Interviewer: The starting design is a 94-residue minibinder against the FHA-like domain of mouse Aprataxin and PNK-like factor.

Target: MPSDFFLQPLDGGPRVPVGPGQTVIGRGPLLGITDKRVSRRHAILEVVDSQLRIKPIHRNPCFYQSSEKSQHSPMETQVWSQLHPGDSFSLLLDKYAFRVFSAESEVE

Starting binder: NPVNLERAKRLLRRLDAAPLSPEMRVFRNHLRDAIHRLENAAEVAAEEGDAEFARRYTEKVLRFLRRRAYRWLREQEGGGKGEEEKAAEAEDAQ

Predicted starting complex, target first:
Amino acid sequence: MPSDFFLQPLDGGPRVPVGPGQTVIGRGPLLGITDKRVSRRHAILEVVDSQLRIKPIHRNPCFYQSSEKSQHSPMETQVWSQLHPGDSFSLLLDKYAFRVFSAESEVE
Amino acid sequence: NPVNLERAKRLLRRLDAAPLSPEMRVFRNHLRDAIHRLENAAEVAAEEGDAEFARRYTEKVLRFLRRRAYRWLREQEGGGKGEEEKAAEAEDAQ
């Protein structure tokens, strides 16, 4: 199945497709992160019913910013939060931020 | 410059006594966690490898949470910056 969602690193770099079901994200080759403040199992992404959600699972919080707001806020640990196209999240306060895109938002 | 943990704990007590929005409850919970991590620095070092680096990051998170919490309290209580908020800003400026 083609990916319904992609992550665009805000630091620049290639988009990362997010496949159906659950994907563990954090330190490692998928996102190219070597920083030990980011756990190898830092958060879980889940694509179900054409919706993307994230569950932070590490003590260092993840942060969320909707496309409509100018400030980000910490996400509740161990709780699923929906990510809409245009939203951003980060694995640390000021670093490893990603914008969410859906495949249907592409312009040819 | 290290954060003043007693000031942070006083802020936490204010938040525990306030009728928090759902978003501010998340801030309050993370503030509590950050204070706990700073009080238990040895455990933080074991998890993240570099004790001073991990502590500095936790302090950065605590300052962010504290700044947002003071702003929220001002908006709910209808006042200007109090003595504790001014002291926290002075710490942040160093």
């Amino acid at each position: 199945m083609p990916s319904d969602f992609f992550l665009q690193p805000l630091d620049g770099g290639p988009r990362v497709p997010v496949g159906p079901g659950q994907t563990v994200i954090g330190r490692g080759p998928l996102l190219g992160i070597t920083d030990k403040r980011v756990s190898r199992r830092h958060a879980i992404l889940e694509v179900v019913d054409s919706q993307l959600r994230i569950k932070p699972i590490h003590r260092n919080p993840c942060f969320y910013q909707s496309s409509e707001k100018s400030q980000h806020s910490p996400m509740e640990t161990q709780v699923w939060s929906q990510l809409h196209p245009g939203d951003s999240f980060s694995l640390l306060l000021d670093k490893y931020a990603f914008r969410v895109f859906s495949a249907e938002s592409e312009v040819e | 410059n290290p954060v003043n943990l007693e000031r942070a704990k006083r802020l936490l007590r204010r938040l525990d006594a306030a009728p928090l929005s759902p978003e501010m409850r998340v801030f309050r919970n993370h503030l509590r966690d950050a204070i706990h991590r700073l009080e238990n620095a040895a455990e933080v070092a074991a998890e993240e490898g570099d004790a001073e680096f991990a502590r500095r990051y936790t302090e950065k998170v605590l300052r962010f949470l504290r700044r947002r919490a003071y702003r929220w309290l001002r908006e709910q209580e209808g006042g200007g910056k109090g003595e504790e908020e001014k002291a926290a800003e002075a710490e942040d400026a160093q």

How does it sit?

Designer: Mostly against loops. From helix 2, Val26, Phe27 and His30 gather around target Pro74. From helix 3, Glu47 and Glu48 reach target Arg59 and Asn60. From helix 4, Tyr57, Lys60 and Phe64 surround target Leu93. All structures and outcomes here are computed, with nothing measured in a lab.

Interviewer: Take that as the template. Its Phe53 and Tyr57 touch target Arg37, and Tyr57 also meets target Asn60, Leu92 and Leu93. How does binding shift, if at all, with Phe53Glu and Tyr57Thr?

Designer: It isn't predicted to shift, so the template stays. Thr57 gives up the tyrosine's packing and its hydrogen bond to the target Leu93 backbone. Glu53 forms a salt bridge with target Arg37, which may compensate.

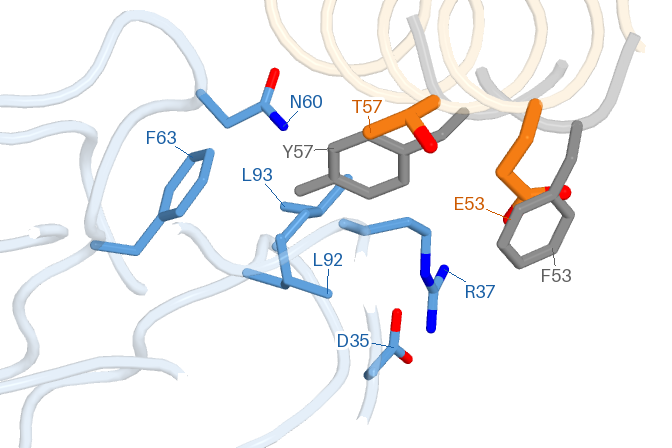
Phe53Glu and Tyr57Thr, with old side chains gray, new ones orange, and target residues including Arg37 and Leu93 blue. Throughout, dashed lines are the polar contacts of just the one model drawn; the text counts only contacts that most of the models share.

Interviewer: Binder His30 touches target Pro61 and Pro74 and bonds to the Met75 backbone, while binder Lys60 pairs with target Asp94. How would you describe the impact of His30Tyr with Lys60Phe?

Designer: Strongly negative, by prediction. Tyr30 keeps the histidine's contacts, but Phe60 lies against target Leu93 and Asp94 without a salt bridge. Leaving that acid unpaired may be costly, though neither change is tested alone.

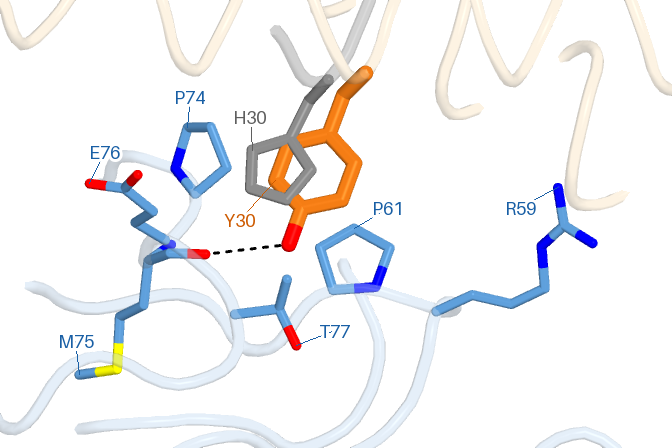
His30Tyr near target Pro61, Pro74 and Met75.

Interviewer: Binder Phe27 rests on target Ser73 and Pro74. If the template acquires Phe27Glu, which way does binding move?

Designer: Probably nowhere; the prediction stays flat. Glu27 still reaches target Pro74, suggesting that a ring is optional here.

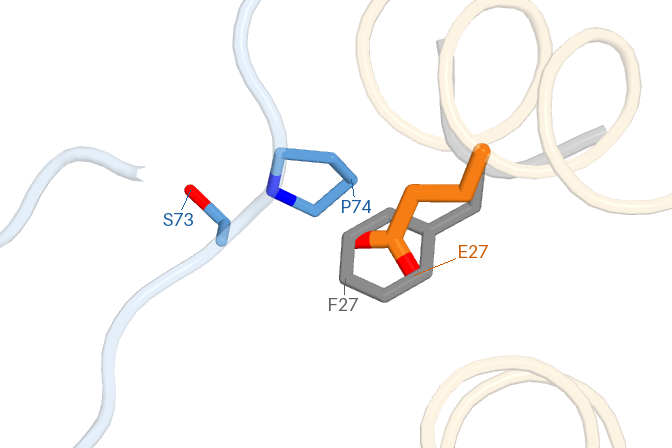
Phe27Glu beside target Ser73 and Pro74.

Interviewer: Is Phe53Asp, replacing the ring against target Arg37, deleterious to binding?

Designer: No, it is predicted to be advantageous, and it enters the template. Asp53 only grazes that arginine, so direct contacts don't explain the gain. Longer-range charge attraction might contribute.

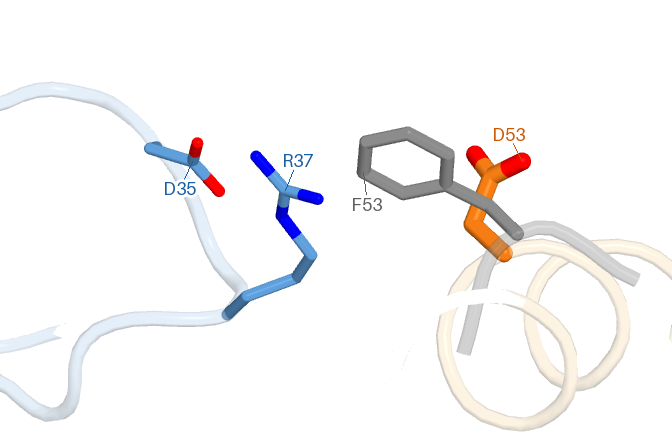
Phe53Asp near target Asp35 and Arg37.

Interviewer: Binder Val26 touches target Pro74 and Glu76, while Tyr57 and Val61 meet target Leu93. How does binding shift with Val26Leu, Tyr57Ser and Val61Glu?

Designer: Sharply downward in the prediction, with no reliable placement of the binder from which to read contacts. Removing a large ring while putting a charge beside a hydrophobic patch could be responsible, but the three changes can't be separated.

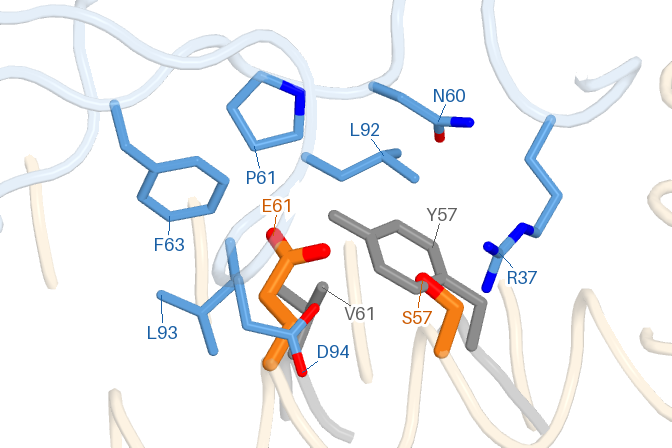
Tyr57Ser and Val61Glu with target Phe63, Leu92 and Leu93.

Interviewer: Binder Arg68 hydrogen-bonds to target Gln71 and the His72 backbone. What is the impact of Arg68Thr?

Designer: Negligible, most likely, as modelled. Thr68 makes no lasting contact, while binder Asp50 picks up a salt bridge with target Lys36. The lost bonds may be worth little because water can replace them.

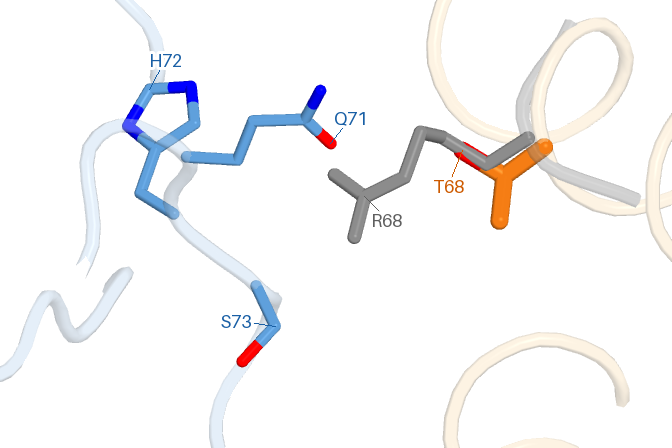
Arg68Thr near target Gln71, His72 and Ser73.

Interviewer: The binder's own Arg37 lies against target Arg59 and bonds to target Asn60. Suppose the template acquires Arg37Gln, along with Phe27Trp at target Pro74 and Val61Met at target Leu93. Where does binding go?

Designer: It is expected to stay level. Trp27 keeps the old contacts, and Met61 moves onto target Pro61 and Phe63. Gln37 relieves the meeting of positive charges but loses the hydrogen bond, perhaps an even trade.

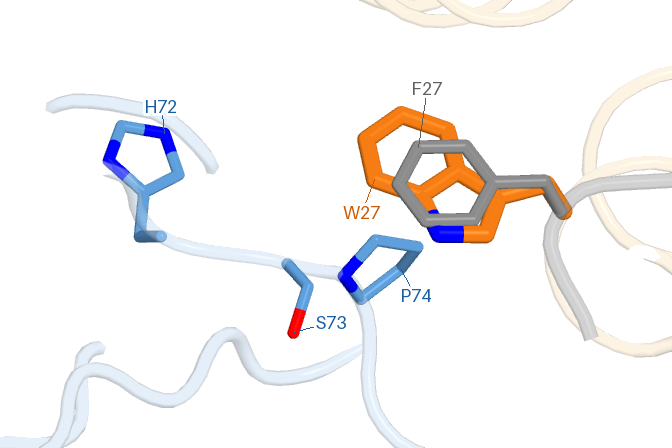
Phe27Trp beside target His72, Ser73 and Pro74.

Interviewer: Back to binder His30, on target Pro61 and Pro74, and Tyr57, on the target's two leucines. Is His30Gln with Tyr57Asn deleterious?

Designer: Yes, severely so in the prediction. Gln30 keeps the backbone bond but leaves target Pro61, and Asn57 touches only target Arg37. Thinner packing at both sites is a plausible cause.

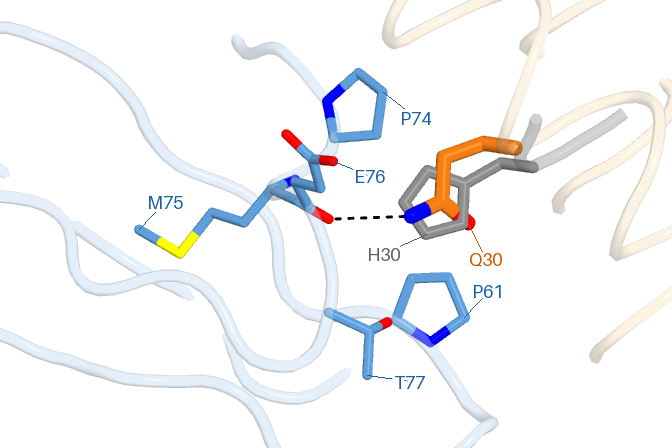
His30Gln near target Pro61, Pro74 and Met75.

Interviewer: Binder Asp33 has no settled contact, and Asp53 just brushes target Arg37. Does binding shift with Asp33Thr and Asp53Lys?

Designer: Predicted binding shifts slightly upward, and both join the template. Thr33 meets target Arg59, and Lys53 lies along target Arg37 despite their like charges. Binder Glu47 gains a hydrogen bond to target His58, and Glu48 settles against target Lys36 and Arg37. Together these may outweigh the repulsion.

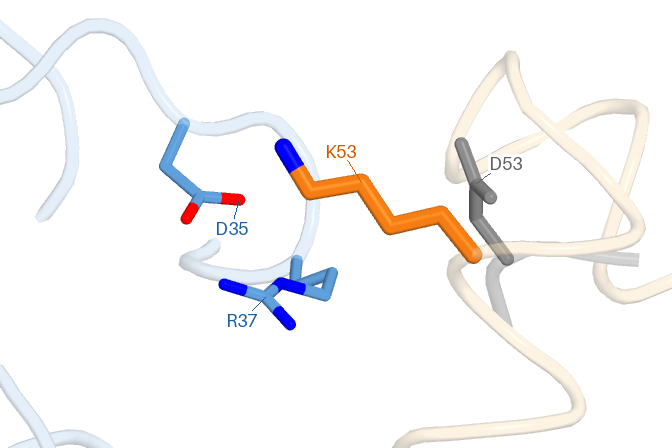
Asp53Lys near target Asp35 and Arg37.

Interviewer: Binder Phe27 now touches only target Pro74. How would you describe the impact of Phe27Tyr?

Designer: Negligible, by prediction, so it isn't kept. Tyr27 sits on the same proline, and its hydroxyl finds no evident target partner.

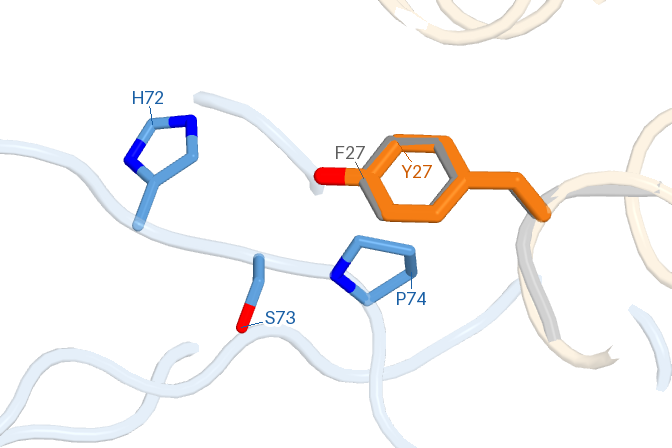
Phe27Tyr beside target Ser73 and Pro74.

Interviewer: Suppose Phe27Tyr comes with Lys53Phe, at target Arg37, and Ala87Glu, which is off the interface in helix 5. Which way does binding move?

Designer: Probably nowhere, as computed. Tyr27 and Phe53 keep the same partners, and Glu87 finds none. Removing the lysine's charge brings no evident benefit in this combination.

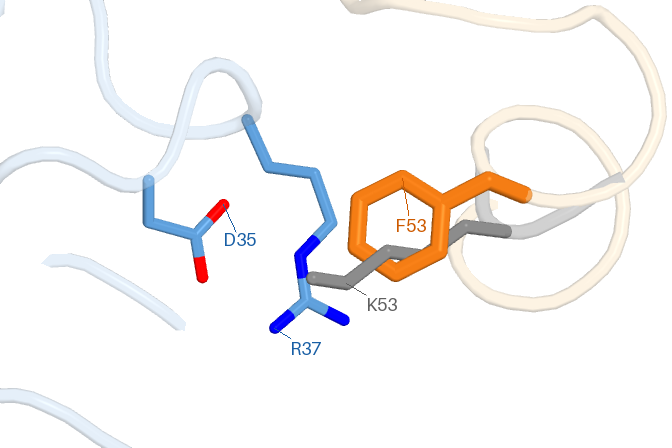
Lys53Phe near target Asp35 and Arg37.

Interviewer: Binder Phe64 nestles among target Phe63, His72 and Leu93. Is Phe64Thr deleterious?

Designer: No, it is predicted to be neutral, and the template stands. Thr64 retains only target Leu93, so the contacts don't explain this tolerance.

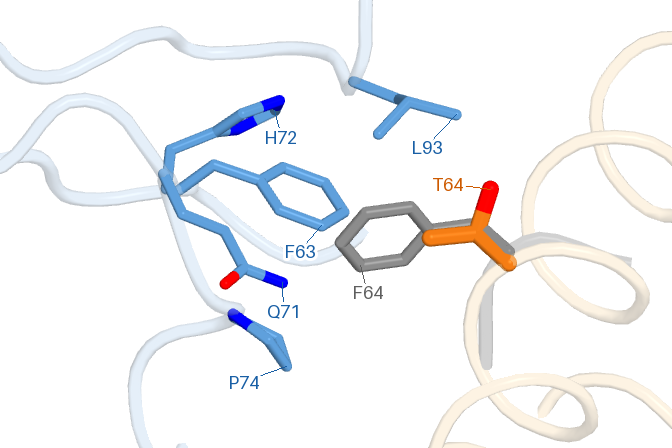
Phe64Thr with target Phe63, His72 and Leu93.

Interviewer: How does binding shift with Phe64Met at that same patch, plus Lys53Tyr against target Arg37?

Designer: It shifts downward in the prediction. Tyr53 adds hydrogen bonds to target Asp35 and Arg37, Met64 loses target His72, and binder Glu47 loses its bond to target His58. The cause is unclear, since threonine at 64 sheds more packing without penalty.

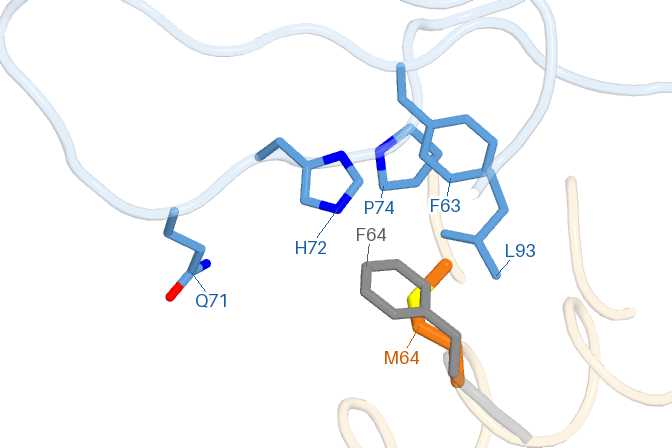
Phe64Met with target Phe63, His72 and Leu93.

Interviewer: Binder Ala41 in helix 3 and Glu84 in helix 5 have no stable target partners. What is the impact of Ala41Pro and Glu84Asp, together with Phe27Tyr at target Pro74?

Designer: Positive, according to the prediction, and all three enter the template. Tyr27 stays on target Pro74, Pro41 and Asp84 remain out of contact, and binder Glu47 now also presses against target His58. Since Phe27Tyr alone is neutral, the others probably contribute, perhaps through proline adjusting helix 3.

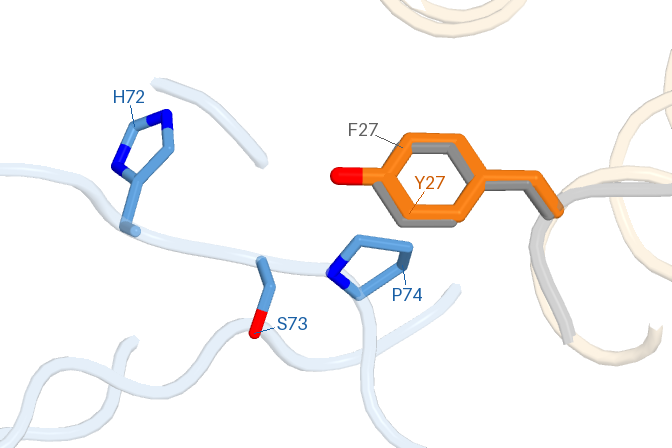
Phe27Tyr near target His72, Ser73 and Pro74.

Interviewer: Binder Tyr27 and Lys53 touch target Pro74 and Arg37 respectively, while binder Ala42 has no regular partner. With Tyr27Phe, Ala42Glu and Lys53Phe, where does binding move?

Designer: Predicted binding stays flat, so the template is unchanged. Phe27 adds target Ser73, Phe53 rests on target Arg37, and Glu42 remains unengaged. This trial again suggests that the hydroxyl at 27 matters little.

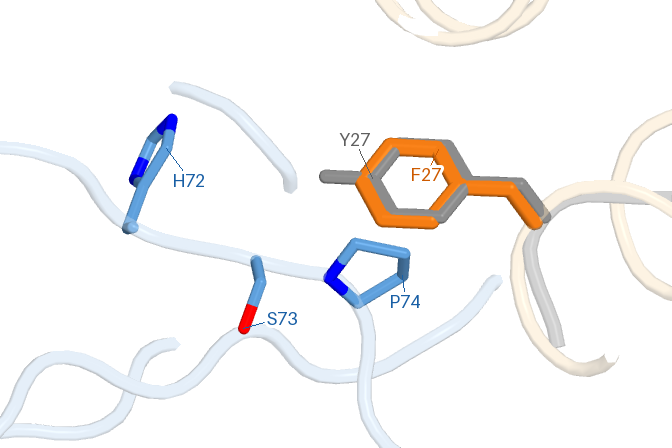
Tyr27Phe beside target Ser73 and Pro74.

Interviewer: Which design ranks highest overall?

Designer: The one carrying Phe27Tyr, Asp33Thr, Ala41Pro, Phe53Lys and Glu84Asp relative to the start. Its predicted binding is far better, and its interface is confidently modelled.

Sequence: NPVNLERAKRLLRRLDAAPLSPEMRVYRNHLRTAIHRLENPAEVAAEEGDAEKARRYTEKVLRFLRRRAYRWLREQEGGGKGEDEKAAEAEDAQ

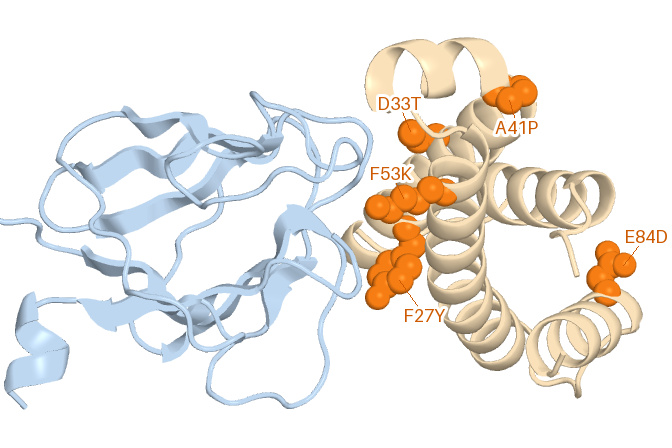
The final complex, with the target pale blue, the binder pale orange, and side chains differing from the start as orange spheres.

Interviewer: What does this target want from a binder?

Designer: The predictions favor Tyr57 covering target Leu92 and Leu93 with a backbone hydrogen bond, positive Lys60 paired with target Asp94, and the His30 ring spanning target Pro61 and Pro74. The evidence for all three comes from combined changes. In the best design, acidic Glu47 and Glu48 also bond to target His58 and Asn60.

Binder positions 27 and 68 look permissive. At 53, aspartate beats phenylalanine, yet lysine serves alongside Thr33, so no single charge seems required. Phenylalanine at 64 covers the hydrophobic patch, though threonine does about as well.

The predictions argue against pairing Tyr53 with Met64, or Tyr30 with Phe60. They also disfavor shrinking Tyr57 while altering His30, or while changing Val26 and putting a charge at Val61. A smaller residue at 57 holds level only as threonine, accompanied by a Glu53 salt bridge to target Arg37.